# Fitting a nanobody to a hydrophobic face of an alcohol dehydrogenase

A surface made mostly of phenylalanine, leucine and isoleucine offers plenty to bury but few hydrogen bonds to fix a partner's orientation. A binder has to match its shape while accommodating the charged side chains nearby. That was the problem posed by this largely helical site on the iron-containing alcohol dehydrogenase of Desulfosarcina cetonica.

Target sequence: MAFSNASLGLDHALAHSLGGKLDVAHGLIHPVLLPSVMRFNLPSCVEKMANIGEIIIGRRLSGAEATAREGIARLEAFFADFNISTRLRDIVSDCDVLPKICEMALHDTCLVTNPREADVDAMLDICKACW

Starting nanobody: QVQLQESGGGLVQAGGSLRLSCAASGSLSSFNGVGWYRQAPGKQRELVAHSFFGYIENYADSVKGRFTISRDNAKNTVYLQMNSLKPEDTAVYYCNAARPGFGSPTLSYWGQGTQVTVSS

Predicted starting complex, target first:
């Protein structure tokens, strides 16, 4: 099973920039970023996110947004059950590097596939949400 | 309930290769996480590799670049390709498959293990 790259372009863009700047494995970065990126994208792809949520939780709730949000929450819990950190502060020691990383991510080719347009401020808000 | 069965372990010389297989008794399509762990005598079980959603892969530092996790959905099987084996890789290797529970915590299933012994 794979998430569509079109749903995850921003996750890839941020993970590539963090990994390149901080020399941290992408497998450690994705569990931190993915839930917040999915929440950011949700308004632009509600039905796709609900499909993903349904796969994660095994059923549809009363609405697409509710299914999507529950799926994202269960994804966070799933990573936590494996003792994988979901906090950006655990892989970034100096938050002052984040604006530069977001500027690098703005120019990453993976970003063009993200269903919701994101500028540097939106990327910083995402980083703050998972700090 | 899913049962996992490891195979492919055995005795191999240092520098050699093995491929471990983990066959599931049911569909793995709903299992968002698959992994391999190992336990040497007198040591705690440690992560070797895991894969989430077919896209997020992590490896223990001691095996990075030498081991590769994969899965074949058509065969309901998870693999661990182990290259450039070292005596330090000697352990019982356990397969793990996991998914979020329905209204409950993560459901996680383990195999019984397969012995890998690497001779110097």
């Amino acid at each position: 099973m794979a998430f569509s790259n079109a749903s995850l372009g921003l996750d890839h863009a941020l993970a590539h920039s963090l990994g390149g700047k901080l020399d941290v494995a992408h497998g450690l970065i994705h569990p931190v970023l993915l839930p917040s990126v999915m929440r950011f994208n949700l308004p632009s792809c509600v039905e796709k996110m609900a499909n993903i949520g349904e796969i994660i939780i095994g059923r549809r709730l009363s609405g697409a947004e509710a299914t999507a949000r529950e799926g994202i929450a269960r994804l966070e819990a799933f990573f936590a059950d494996f003792n994988i950190s979901t906090r950006l502060r655990d892989i970034v020691s100096d938050c002052d590097v984040l604006p530069k990383i977001c500027e690098m991510a703005l120019h990453d080719t993976c970003l063009v596939t993200n269903p919701r347009e994101a500028d540097v401020d939106a990327m910083l808000d995402i980083c703050k949400a998972c700090w | 309930q899913v049962q996992l069965q490891e195979s492919g372990g055995g005795l191999v010389q240092a520098g050699g290769s093995l491929r471990l297989s983990c066959a599931a008794s049911g569909s793995l399509s709903s299992f968002n996480g698959v992994g391999w762990y190992r336990q040497a005598p007198g040591k705690q079980r440690e992560l070797v590799a895991h894969s989430f959603f077919g896209y997020i892969e992590n490896y223990a530092d001691s095996v990075k670049g030498r081991f590769t996790i994969s899965r074949d959905n058509a065969k309901n099987t998870v693999y661990l390709q182990m290259n450039s084996l070292k005596p330090e890789d000697t352990a019982v290797y356990y397969c793990n498959a996991a998914r979020p529970g329905f209204g409950s915590p993560t459901l996680s299933y383990w195999g019984q293990g397969t012995q890998v012994t690497v001779s110097s």

All structures were modeled, and the effects on binding are estimates that no experiment has tested. Residues are numbered sequentially along each chain, without an antibody numbering scheme.

In the starting model, the nanobody's CDR2 loop spread from target Phe3, His12 and His30 across to Phe79, Phe82 and Ile84. CDR1 and CDR3 met at target Phe78, and CDR3 also made hydrogen bonds to target Arg74 and Asp81. Each mutant was built on the running best, initially this design, and compared with it.

## Around target Phe78 and the histidines

The N32I/R99I mutant was predicted to bind far worse. Binder Asn32 in CDR1 had rested against target Phe78, which Arg99 in CDR3 only grazed. With both polar residues replaced by isoleucine, the nanobody could not be placed reliably, so neither the contacts responsible nor the offending edit could be identified.

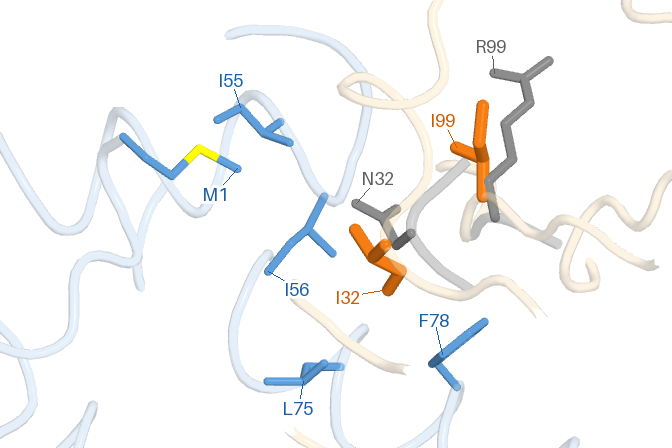
N32I/R99I near target Ile55, Ile56 and Phe78, with old side chains gray, new ones orange and target residues blue. Dashes in these pictures mark polar contacts in a single prediction; a bond that most other predictions lack is treated as absent in the text.

Y55F, in CDR2, was predicted to strengthen binding and joined the running best. The tyrosine had lain against target Phe3, Leu8, His12 and His30, and phenylalanine kept all but Leu8 in this model. The hydroxyl had shown no hydrogen bond to the target, so removing it probably made the ring cheaper to bury.

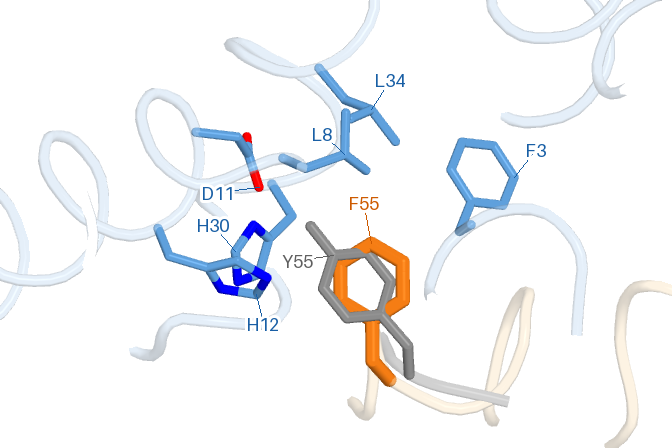
Y55F among target Phe3, Leu8, His12 and His30.

In CDR3, P100A was predicted to weaken binding greatly. The proline had sat against target Ile56 and Phe78, whereas the alanine mutant found no dependable docking position. Alanine offers less nonpolar surface and frees the backbone, and either change could have unsettled the loop.

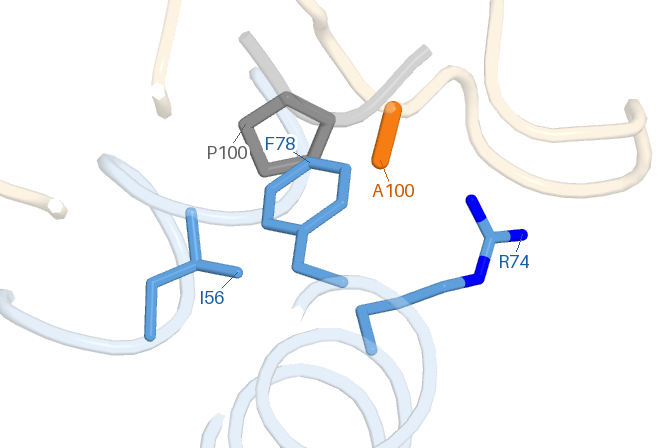
P100A beside target Ile56, Arg74 and Phe78.

With A98Y, the nanobody was predicted to bind much worse. The methyl group of this CDR3 alanine had met target Phe78 and Phe82, but tyrosine yielded no convincing complex. There was probably too little room for another ring.

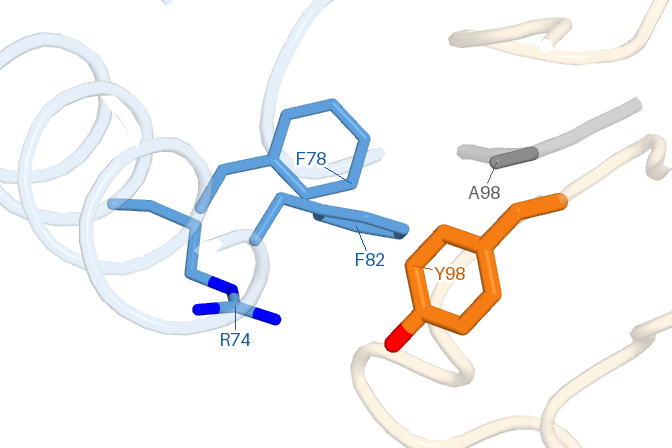
A98Y next to target Phe78 and Phe82.

## CDR1 and its neighbors on the aromatic patch

N32L/S104G was predicted to bind better, and both edits were carried forward alongside Y55F. Binder Leu32 kept the contact with target Phe78, now through a nonpolar side chain. In CDR3, Ser104 had lacked a steady partner, whereas the Gly104 backbone hydrogen-bonded to target Arg74. That arginine gave up its bond to binder Gly101 but gained one to Thr106 and a contact with Pro100. Either a better hydrophobic match or a more pliable loop could have helped, since neither edit was tried alone.

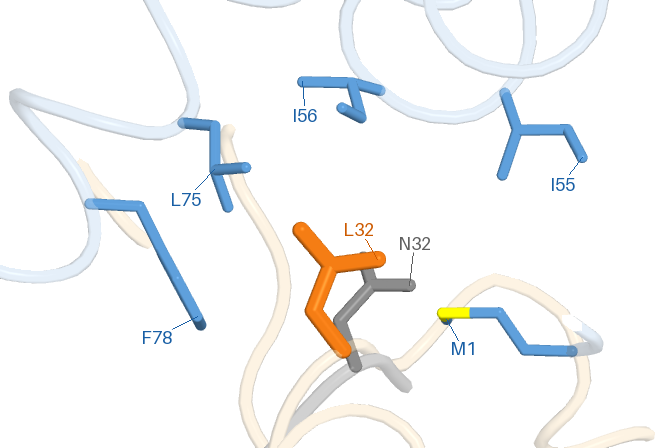
N32L with target Ile55, Ile56, Leu75 and Phe78.

At the next CDR1 position, G33I was predicted to weaken binding sharply. Glycine had scarcely reached target Phe78, while isoleucine pressed against both Phe78 and Phe82. Binder Phe52 lost those same partners, suggesting that the new side chain displaced a better-fitting neighbor.

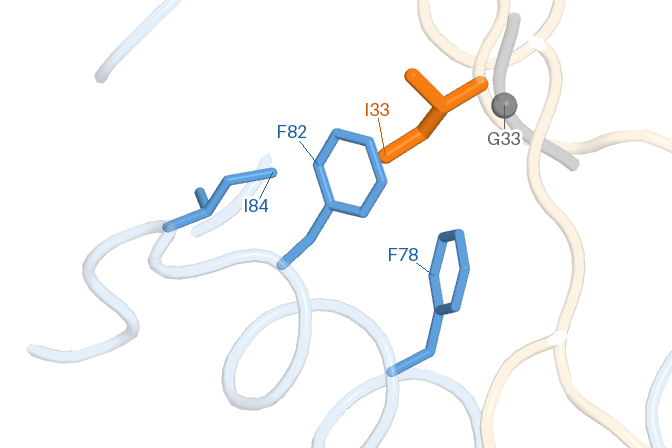
G33I facing target Phe78, Phe82 and Ile84.

The G33S/F52Y mutant was predicted to bind far worse. Binder Ser33 made fuller contact with target Phe78, while Tyr52 in CDR2 retained target Phe78, Phe79 and Ile84 but lost Phe82. Binder Pro100 and Thr106 also let go of target Arg74. Hydroxyl groups may have been costly on this oily patch, though the two edits' effects could not be separated.

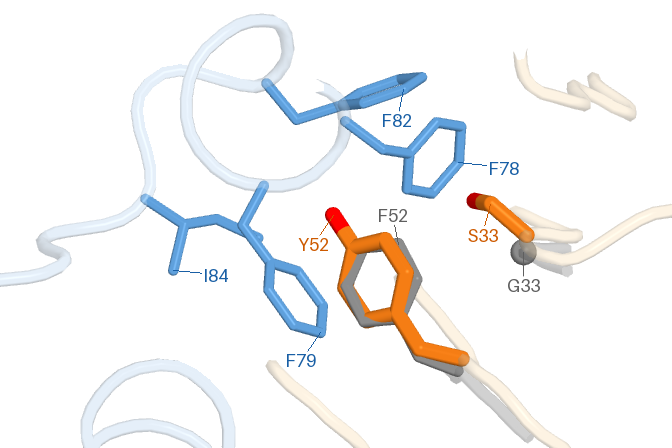
G33S/F52Y with target Phe78, Phe79, Phe82 and Ile84.

Together, S29R/A98L were predicted to weaken binding. Binder residue 29 only brushed target Met1 before and after, and Leu98 touched target Phe78 and Phe82 just as alanine had. Elsewhere some contacts formed, but binder Phe52 lost target Phe79 and binder Pro100 lost target Ile56. Crowding at position 98 would agree with the tyrosine result, although the arginine may also have contributed.

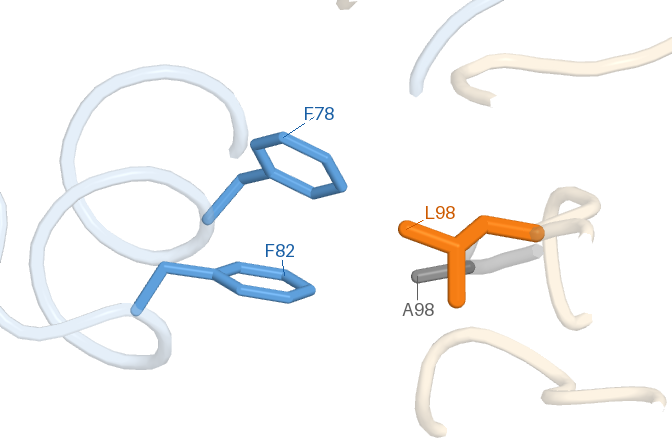
A98L beside target Phe78 and Phe82.

## CDR3 along the Arg74 helix

H50M/P100M was predicted to leave binding about the same, so the running best stood. In CDR2, Met50 touched target Phe82 where histidine had touched Ile84. Binder Met100 preserved the proline's contacts with target Ile56, Arg74 and Phe78. A flexible nonpolar chain thus seemed acceptable in this pairing, though one edit might have offset the other.

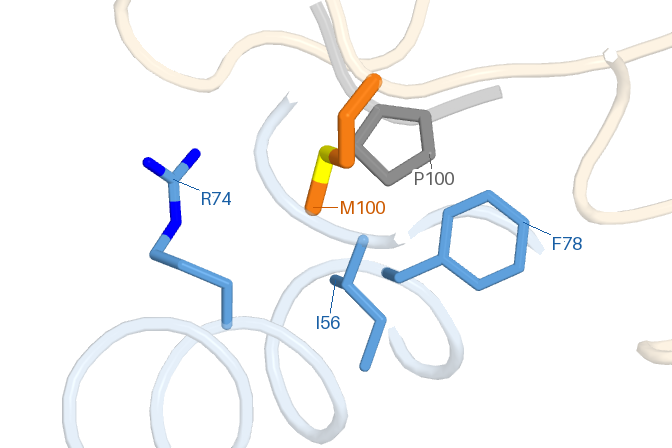
P100M near target Ile56, Arg74 and Phe78.

The combination P100M/T106S was predicted to bind much worse. Met100 again kept the proline's partners. Binder Ser106 still touched target Phe78 and added a backbone hydrogen bond to Asp81, but lacked the threonine's bond to target Arg74. That loss makes T106S a suspect, but it was not isolated, because the previous mutant also carried H50M.

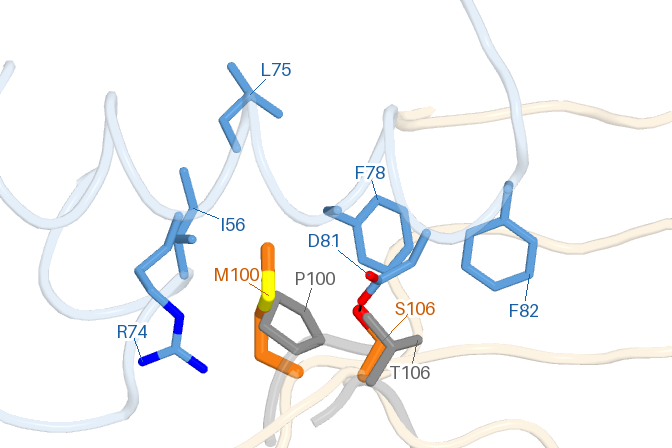
P100M/T106S with target Ile56, Arg74, Phe78 and Asp81.

On its own, P100L was predicted to weaken binding. Leucine maintained contact with target Ile56, Arg74 and Phe78, yet binder Phe102 left target Ile57 and binder Thr106 lost its bond to Arg74. Proline's value may therefore have lain partly in positioning the rest of CDR3.

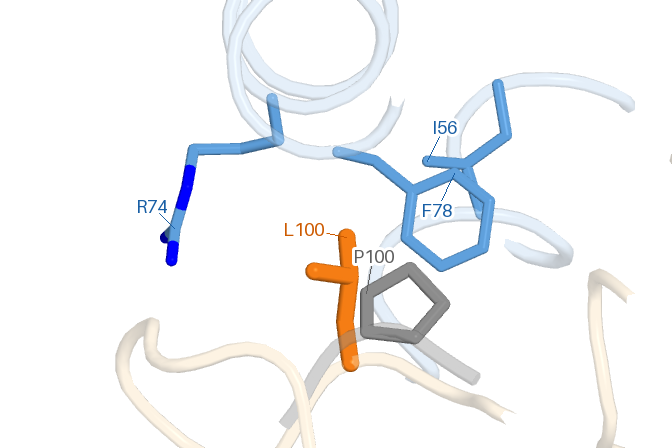
P100L alongside target Ile56, Arg74 and Phe78.

## The histidine patch and the surface by target Ile56

F55G was predicted to weaken binding severely. In the running best, this CDR2 ring covered target Leu8, His12 and His30, and without it no trustworthy bound arrangement emerged. Read alongside Y55F, this suggested that the hydroxyl was dispensable but the ring served as an anchor.

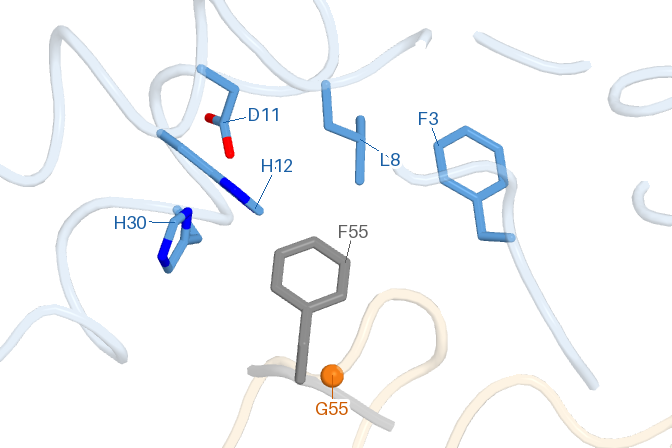
F55G amid target Phe3, Leu8, His12 and His30.

A nanobody carrying P100Y was predicted to bind far worse. Tyrosine stayed against target Arg74 but exchanged target Ile56 and Phe78 for Ile57, and binder Thr106 lost its bond to Arg74. The large ring apparently could not occupy the proline's niche.

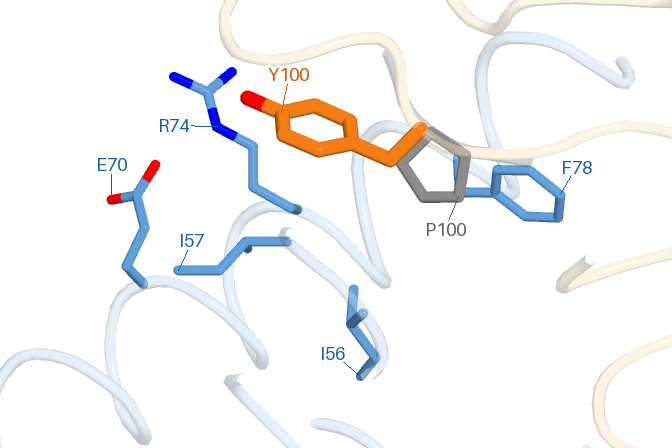
P100Y with target Ile56, Ile57, Arg74 and Phe78.

## The rim of the interface

In CDR1, S29D was predicted to weaken binding. Aspartate, like serine, hardly reached target Met1. The hydrogen bond from binder Thr106 to target Arg74 disappeared, but the local contacts did not explain the result.

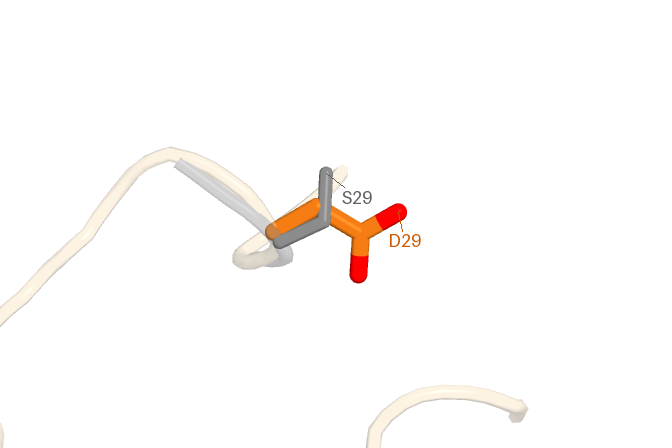
S29D, with no target residue close enough to be drawn.

The CDR3 mutant P105E was predicted to bind worse. Proline had only skimmed target Arg74, and glutamate, despite its complementary charge, found no stable partner. Binder Pro100, Gly104 and Thr106 all lost their hold on the arginine. The proline probably supported the loop shape that presented those neighbors.

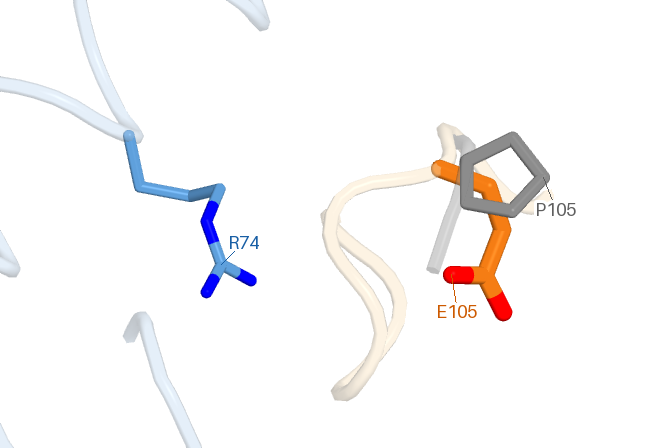
P105E near target Arg74.

## CDR2 against the target's phenylalanines

F53L was predicted to strengthen binding and was kept in the running best. The phenylalanine had contacted target Met1, Phe3, Leu75 and Phe79, while leucine retained only Phe3 and Leu75. The contacts alone did not account for the gain, but a smaller nonpolar side chain may have fitted with less strain.

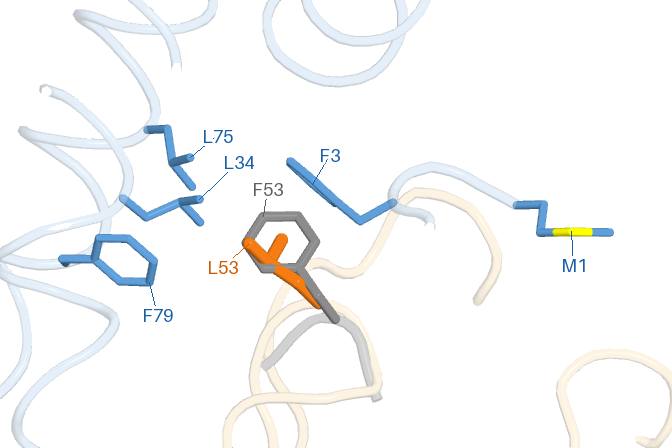
F53L among target Met1, Phe3, Leu75 and Phe79.

One residue earlier, F52I was predicted to weaken binding. The ring had spanned target Phe78, Phe79, Phe82 and Ile84, whereas isoleucine reached just Phe79 and Phe82. A short, branched side chain seemed unable to cover this broad aromatic patch.

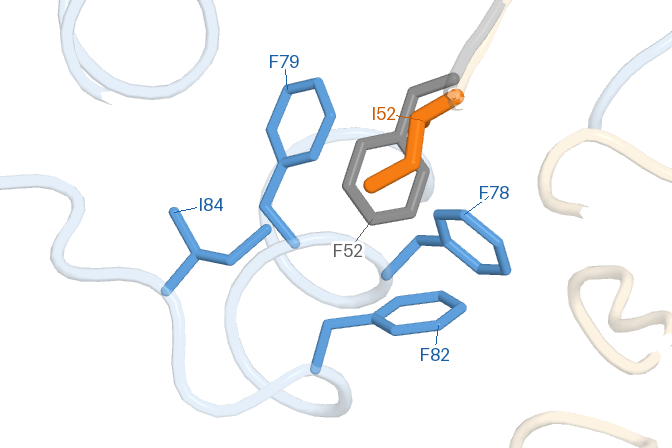
F52I facing target Phe78, Phe79, Phe82 and Ile84.

## The CDR3 tip

With G101P, the nanobody was predicted to bind much worse. Glycine had lightly touched target Arg74, and proline instead grazed Ile57. Binder Phe102 left target Gly58 and picked up Arg59, Leu61 and Glu70, while binder Pro100 lost Arg74. Proline's restricted backbone probably redirected the loop, and the new contacts did not compensate.

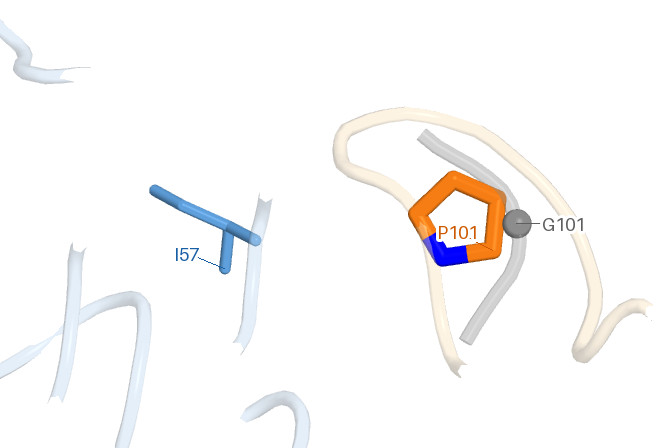
G101P beside target Ile57.

## The interface as a whole

The best design overall carried N32L/F53L/Y55F/S104G. It was predicted to bind far better than the starting nanobody, and its interface was modeled with confidence.

Final sequence: QVQLQESGGGLVQAGGSLRLSCAASGSLSSFLGVGWYRQAPGKQRELVAHSFLGFIENYADSVKGRFTISRDNAKNTVYLQMNSLKPEDTAVYYCNAARPGFGGPTLSYWGQGTQVTVSS

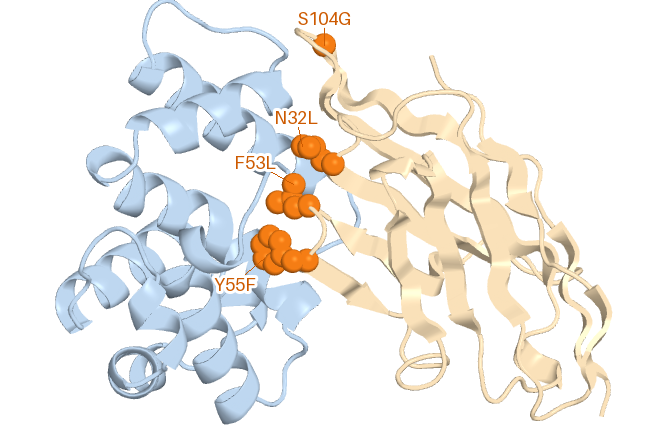
The final complex, with the target pale blue, the binder pale orange and side chains that differ from the start as orange spheres.

The predictions favored nonpolar side chains sized to each patch. In CDR2, that meant Phe52 across target Phe78, Phe79, Phe82 and Ile84, Phe55 against target Phe3, Leu8, His12 and His30, and the smaller Leu53 by target Phe3 and Leu75. Binder Ile56 and Asn58, which were never varied, lay along target Gly27 to Pro31. Around target Phe78, the models preferred small binder residues, Gly33 and Ala98, with Leu32 supported only in combination with Gly104.

In CDR3, the favored arrangement set Pro100 against target Ile56, Arg74 and Phe78, and Phe102 against target Ile57. The Gly104 backbone and Thr106 hydrogen-bonded to target Arg74, and Thr106 also reached target Asp81. Binder Gly101 and Pro105 seemed to matter through loop shape, despite little direct contact.

The predictions argued against adding bulk at binder positions 33 or 98, removing the rings at 52 or 55, introducing charge at 29 or 105, and reshaping CDR3 so that it released target Arg74, even when new contacts formed elsewhere.